# Side-chain substitutions in a minibinder against L-rhamnose mutarotase

This site on L-rhamnose mutarotase from Pseudomonadota poses a problem of mixed chemistry. Its helices expose small hydrophobic patches among acidic and amide side chains, while the adjoining loops offer proline, glycine and open backbone. A binder must cover the nonpolar surface without stranding the polar groups around it.

Target sequence: MKTFVRILDLKDDDRLIEEYKRHHKAVWPQVIQSLRKTGVIDMNIYAFGNRLVMLLATEDEYQPEDAFQQYLSFDPACVEWEEKMGQYQQPVPGAPPGAKWVSMECCFSLSDYQ

Starting design, a helical minibinder of 87 residues: MSLSEEEVEEVFKKFDKAFRLILKRNPDLSFEEFLEYAKAFFKIYLYAYYSGVLDDEEIDRMAEAALRFYLLRIFEYYEELKKEVEQ

All structures here are computed, and each statement about binding is a prediction drawn from a modelled interface rather than a measurement. A script chooses the substitutions, always in the binder, and applies them to the running best, which is initially the starting design.

## 1. Asp56 to Asn

Asp56, in the binder's third helix, forms a salt bridge with target Lys11 and rests against target Gln87. With Asn here, the design is predicted to bind better and becomes the running best.

Asn56 hydrogen bonds to Lys11, stays against Gln87 and adds a hydrogen bond to the Gln87 backbone. Binder Ile44 also gains contact with target Glu83. The amide can donate as well as accept hydrogen bonds, which probably more than repays the lost charge pair.

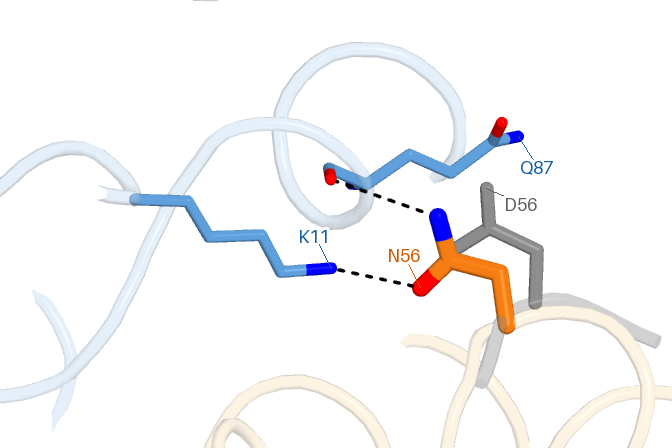
Asp56 to Asn beside target Lys11 and Gln87, with the old side chain in gray, the new one in orange and target residues in blue. Throughout, dashed lines are the polar contacts of just the one model drawn; some don't hold up in repeat predictions, and the text doesn't count them.

## 2. Asp16 to Asn and Tyr37 to Gly

Asp16, in the first helix, makes a backbone hydrogen bond to target Gln69, and Tyr37, in the second, lies against target Val79. The pair of substitutions gives a design predicted to bind far worse, and neither is kept.

The model cannot place this binder reliably, so its contacts are unknown. Glycine removes the ring and tends to destabilize helices, making it a plausible cause, but its effect cannot be separated from that of Asn16.

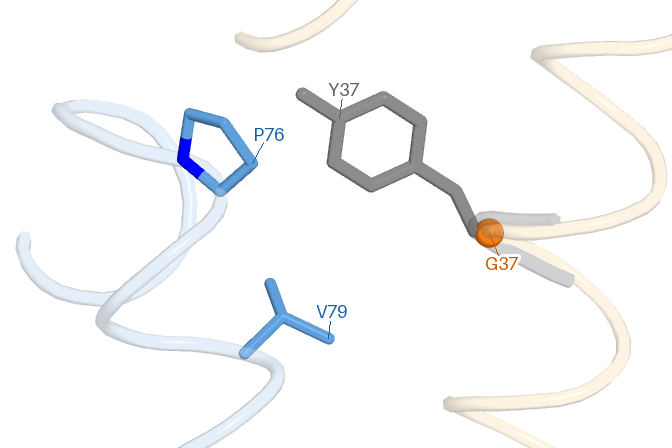
Tyr37 to Gly, overlaid on the earlier design's pose, near target Pro76 and Val79.

## 3. Asn56 to Phe

Asn56 hydrogen bonds to target Lys11 and to the backbone of target Gln87. The Phe design is predicted to bind much worse, so Asn stays.

The ring still touches Gln87, but the hydrogen bonds are gone. Nonpolar contact alone appears to be a poor match for this polar part of the site.

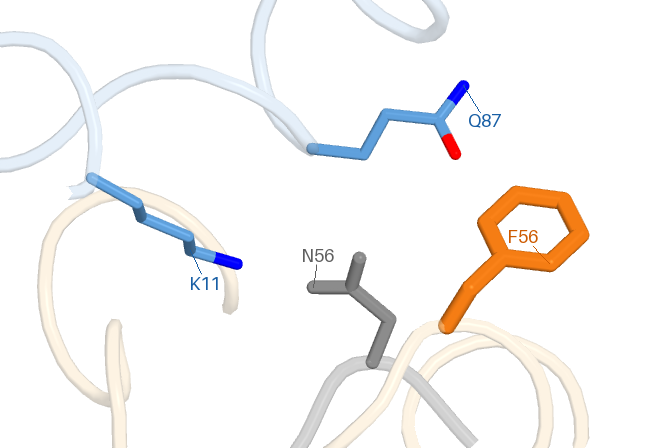
Asn56 to Phe, with target Lys11 and Gln87.

## 4. Leu21 to Ala and Ala40 to Val

Leu21, in the first helix, covers target Gln70 and Ser73, while Ala40, in the second, only grazes target Val79 and Glu83. Predicted binding is far worse, and the running best stands.

No dependable bound arrangement emerges. Shortening residue 21 may remove useful packing, and a branched valine at 40 may crowd the interface; either or both could be responsible.

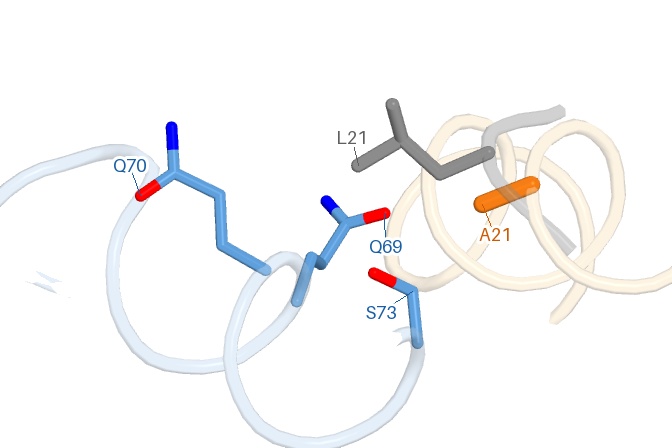
Leu21 to Ala, with target Gln69, Gln70 and Ser73.

## 5. Tyr49 to Phe

Tyr49, late in the second helix, lies on the target loop at Pro97 and Gly98. Without its hydroxyl, the design is predicted to bind about as well as before, and Tyr is retained.

Phe49 touches the same residues, suggesting that the ring supplies most of the interaction in this background.

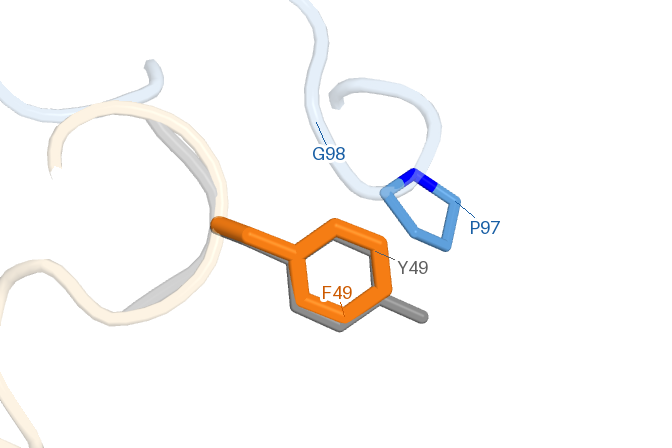
Tyr49 to Phe beside target Pro97 and Gly98.

## 6. Tyr37 to Phe and Phe41 to Met

Tyr37 and Phe41 sit a turn apart in the second helix, and both contact target Val79. This design is predicted to bind far worse and is set aside.

Both new residues still meet Val79, and Met41 also reaches target Leu72, but binder Lys43 and Ile44 lose their packing against target Glu83. A flexible methionine may seat the helix differently from a rigid ring, although the missing hydroxyl at 37 could also matter.

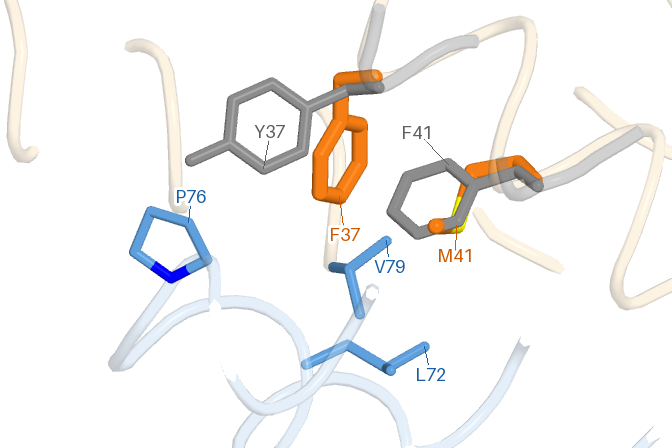
Phe41 to Met and Tyr37 to Phe, with target Leu72, Pro76 and Val79.

## 7. Leu21 to Ile

Leu21 spans target Gln70 and Ser73. Exchanging it for its isomer yields a design predicted to bind much worse, so Leu remains.

Ile21 touches Ser73 but no longer Gln70, and binder Ile44 loses contact with target Glu83. Isoleucine branches nearer the backbone, so shape and reach seem to matter here beyond hydrophobicity alone.

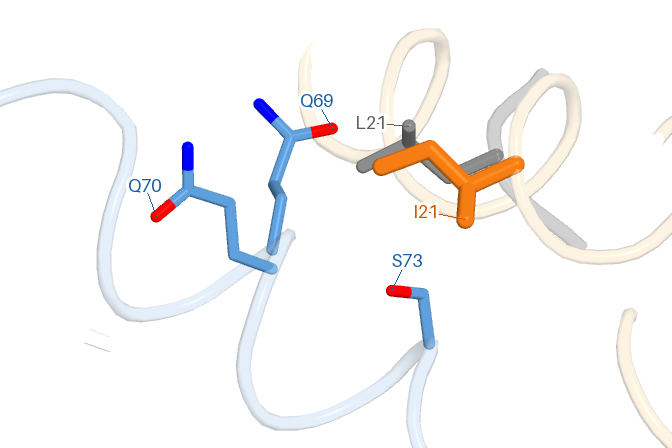
Leu21 to Ile near target Gln69, Gln70 and Ser73.

## 8. Asp16 to Glu

Asp16 engages target Gln69 through a backbone hydrogen bond. Lengthening the side chain leaves predicted binding essentially unchanged, and the substitution is not adopted.

Glu16 makes the same bond. The tolerance is plausible because the charge is conserved and a backbone interaction need not depend on side-chain length.

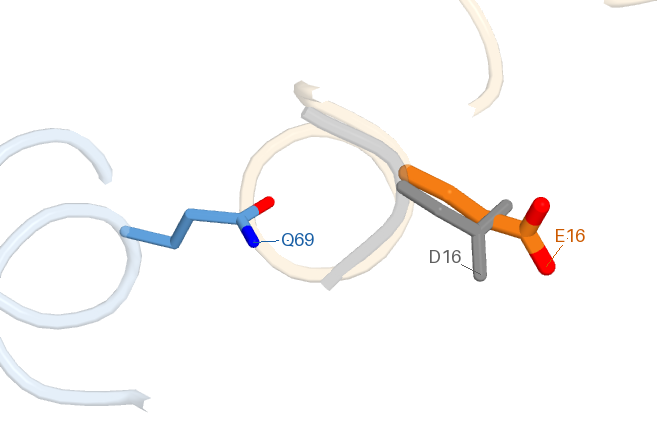
Asp16 to Glu, with target Gln69.

## 9. Phe41 to Tyr

Phe41 presses against target Val79. With a hydroxyl added to the ring, the design is predicted to bind far worse, and Phe is kept.

Tyr41 contacts target Leu72 as well as Val79, while binder Ile44 comes away from target Glu83. The hydroxyl is probably costly to bury beside these aliphatic residues and may nudge the helix out of position.

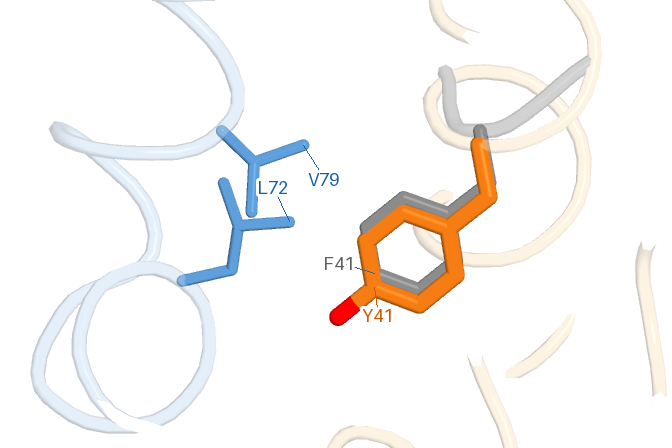
Phe41 to Tyr beside target Leu72 and Val79.

## 10. Ala18 to Lys

Ala18, in the first helix, sits against target Gln69 and makes a backbone hydrogen bond to it. The Lys design is predicted to bind much worse and is dropped.

Its position on the target is too uncertain to assign contacts. A long, charged side chain probably cannot fit where a methyl group lets the helices approach closely.

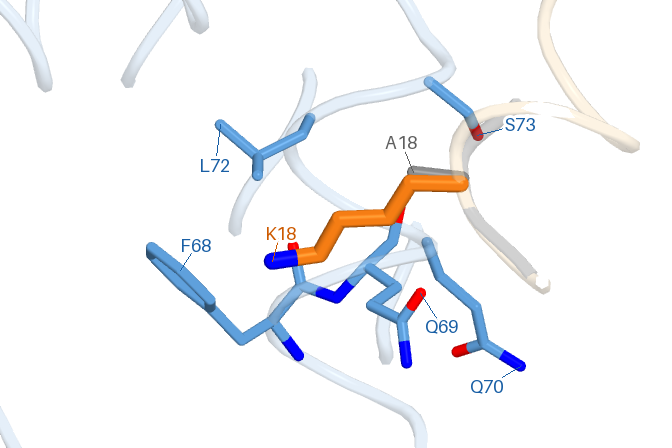
Ala18 to Lys, overlaid on the earlier design's pose, with target Phe68, Gln69, Gln70, Leu72 and Ser73.

## 11. Glu7 to Ile

Glu7 lies early in the first helix and has no persistent contact with the target. The design carrying Ile is predicted to bind better, and Ile7 joins Asn56 in the running best.

Ile7 makes no lasting target contact either, and binder Ser51 loses its hydrogen bond to the backbone of target Gln89. The contacts do not explain the gain.

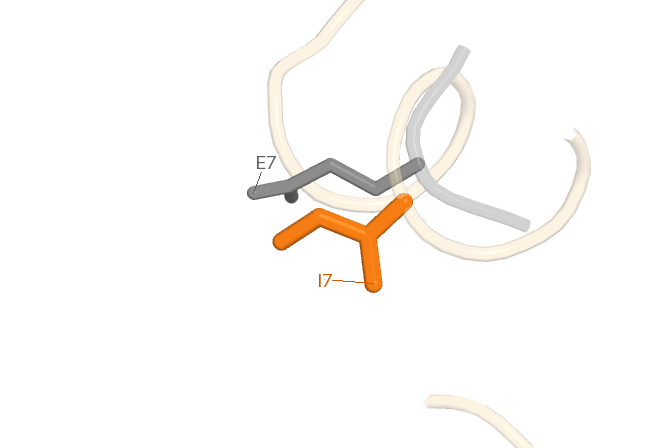
Glu7 to Ile, with no target residue close enough to be drawn.

## 12. Arg25 to Asn and Ala48 to Ser

Arg25, in the first helix, hydrogen bonds to the side chain and backbone of target Ser73 and leans on target Phe74. Ala48, in the second helix, touches target Gly98. Together the substitutions give a design predicted to bind better, and both are carried forward.

Asn25 merely brushes Ser73, whereas Ser48 keeps the Gly98 contact and adds a hydrogen bond to the backbone of target Ala99. A small hydroxyl plausibly suits this exposed loop, but neither substitution is tested alone, so the gain belongs to the pair.

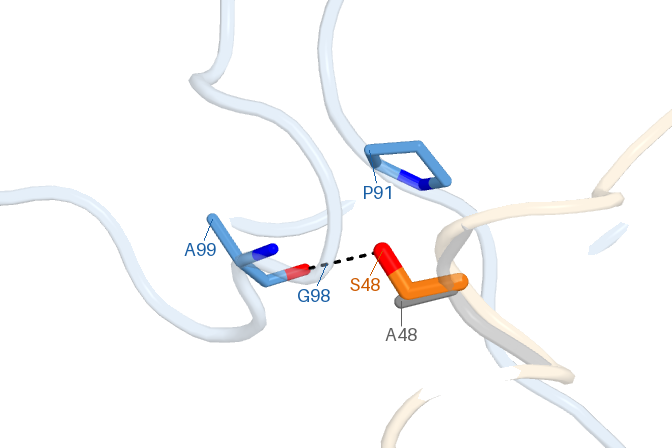
Ala48 to Ser, with target Pro91, Gly98 and Ala99.

## 13. Tyr49 to Phe

In the current running best, Tyr49 contacts only target Pro97. This time the Phe design is predicted to bind worse, and Tyr stays.

Phe49 touches target Pro97 and Gly98, and binder Lys14 gains a hydrogen bond to the Gly98 backbone. However, binder Tyr47 loses target Glu83, and binder Ser51 shifts from target Pro91 to Gln90. The contrast with design 5 suggests that the hydroxyl's value depends on the rest of the binder sequence.

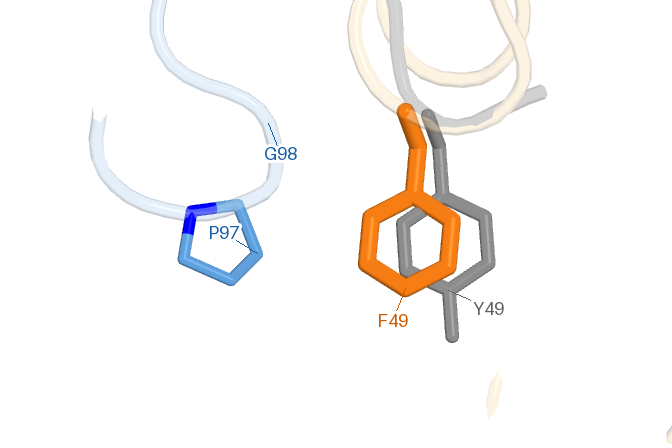
Tyr49 to Phe, with target Pro97 and Gly98.

## 14. Tyr49 to His

The Tyr49 ring, resting on target Pro97, is now exchanged for a smaller, more polar one. Predicted binding is worse, leaving the running best unchanged.

His49 meets target Gly98 instead of Pro97. Binder Lys14 and Ser48 gain hydrogen bonds to the Gly98 backbone, and binder Ser51 to that of target Gln89. Meanwhile Ser48 loses its bond to target Ala99, Ser51 leaves target Pro91, and binder Tyr45 leaves Gly98. The new bonds apparently do not offset these losses, which include packing against both prolines.

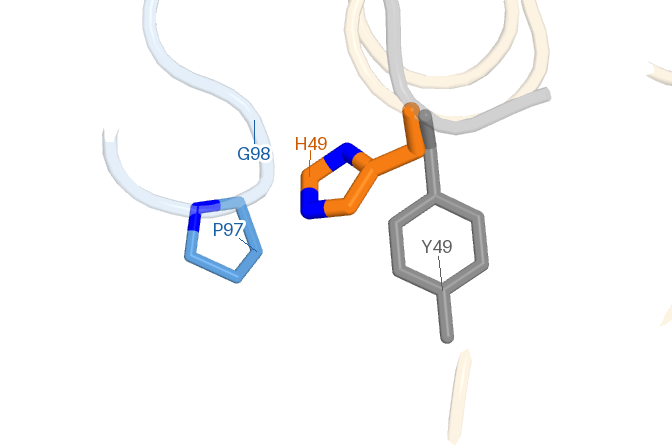
Tyr49 to His near target Pro97 and Gly98.

## 15. Ser48 to His

Ser48 touches target Gly98 and hydrogen bonds to the backbone of target Ala99. With His in its place, the design is predicted to bind worse, so Ser is retained.

His48 preserves the hydrogen bond and lies against target Pro91, Ala99 and Lys100, and binder Tyr49 gains packing and a hydrogen bond at Gly98. Binder Tyr45 and Ser51, however, lose Gly98 and Pro91, respectively. The larger ring seems to make its contacts at its neighbours' expense.

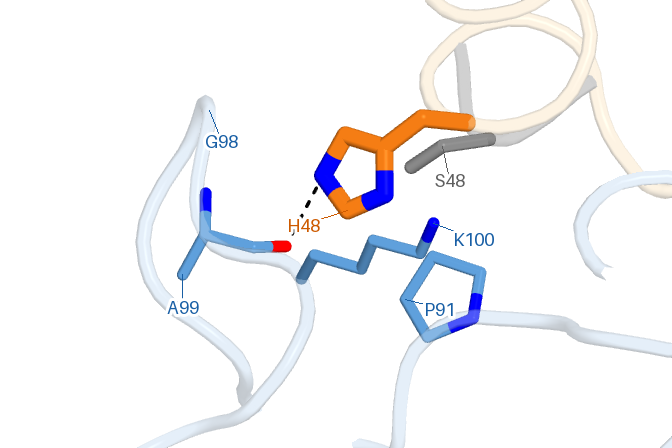
Ser48 to His among target Pro91, Gly98, Ala99 and Lys100.

## 16. Tyr47 to Gln

Tyr47, in the second helix, stretches across target Glu83, Gly86 and Gln87. The Gln design is predicted to bind worse and is not kept.

Gln47 hydrogen bonds to the Glu83 backbone but covers only Gly86, and binder Asp60 now lies near the like-charged Glu83. At the target loops, binder Lys14 and Tyr49 gain interactions while Tyr45, Ser48 and Ser51 lose some. A broad ring probably fills the shallow surface over glycine better, and repulsion between the acids may add to the cost.

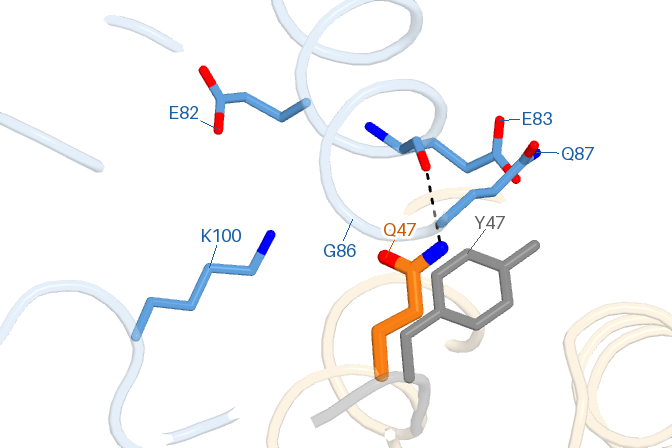
Tyr47 to Gln, with target Glu82, Glu83, Gly86, Gln87 and Lys100.

## 17. Phe41 to Trp and Ser51 to Gly

Phe41 now contacts target Leu72 and Val79, and Ser51, in the loop after the second helix, rests on target Pro91. This design is predicted to bind far worse, and both substitutions are discarded.

Trp41 keeps the same partners, while Gly51 only skims target Gln89, Gln90 and Pro91. Binder Tyr47 loses target Glu83 and binder Ser48 its bond to target Ala99, although binder Lys14, Phe15 and Tyr49 gain contacts. The bulky indole may shift the interface, or glycine may loosen the loop; this design cannot distinguish the two.

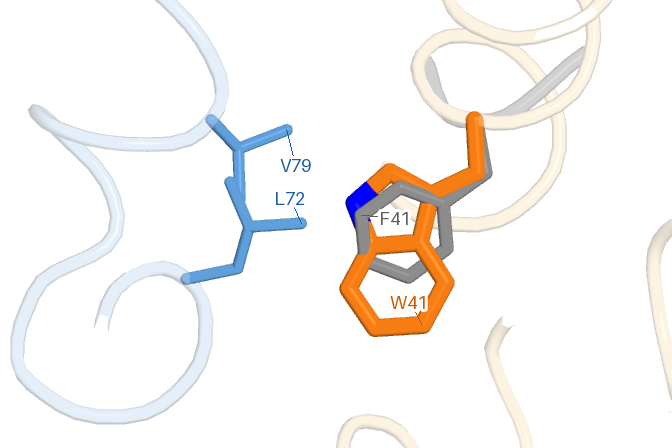
Phe41 to Trp beside target Leu72 and Val79.

## The final design and what the target favors

Design 12 is the overall best and is predicted to bind far better than the starting design. It carries Glu7 to Ile, Arg25 to Asn, Ala48 to Ser and Asp56 to Asn, and its interface is modelled with confidence.

Final sequence: MSLSEEIVEEVFKKFDKAFRLILKNNPDLSFEEFLEYAKAFFKIYLYSYYSGVLDNEEIDRMAEAALRFYLLRIFEYYEELKKEVEQ

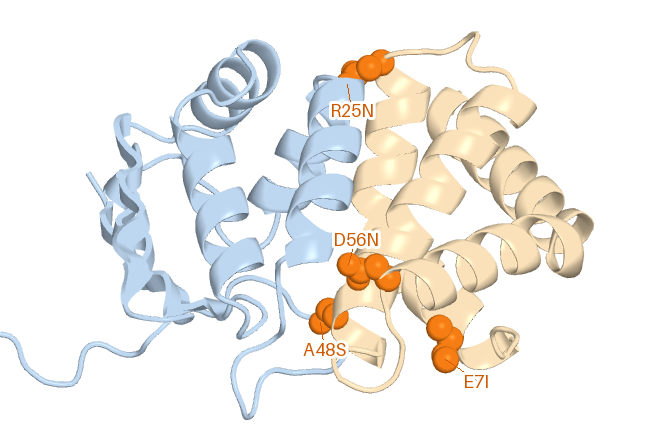
The final complex, with the target in pale blue, the binder in pale orange and side chains that differ from the start as orange spheres.

On the binder's first helix, the predictions favor a close fit to the target from Asp66 to Ser73. Binder residues 14, 16, 17 and 18 make backbone hydrogen bonds to target Gln69, and binder Lys17 pairs with target Asp66. Position 18 appears to need a small side chain and position 21 the shape of leucine, while either acid serves at 16.

On the second helix, they favor Phe41 against target Leu72 and Val79, with binder Tyr37, Lys43 and Ile44 alongside, and the broad ring of Tyr47 over target Gly86. The target loops are best met by a small residue at 48 and tyrosine at 49. At binder position 56, an amide that hydrogen bonds to target Lys11 and Gln87 is preferred to an acid or a phenyl ring. Binder Ile7 is favored for reasons the contacts do not reveal, and Asn25 and Ser48 improve on the starting residues only as a tested pair.

The predictions argue against a long charged residue at 18, branching near the backbone at 21, a ring hydroxyl at 41, bulk at 48, and smaller polar replacements for the tyrosines at 47 and 49. They also caution against judging a substitution by its own new contacts, since these often come with losses elsewhere on the interface.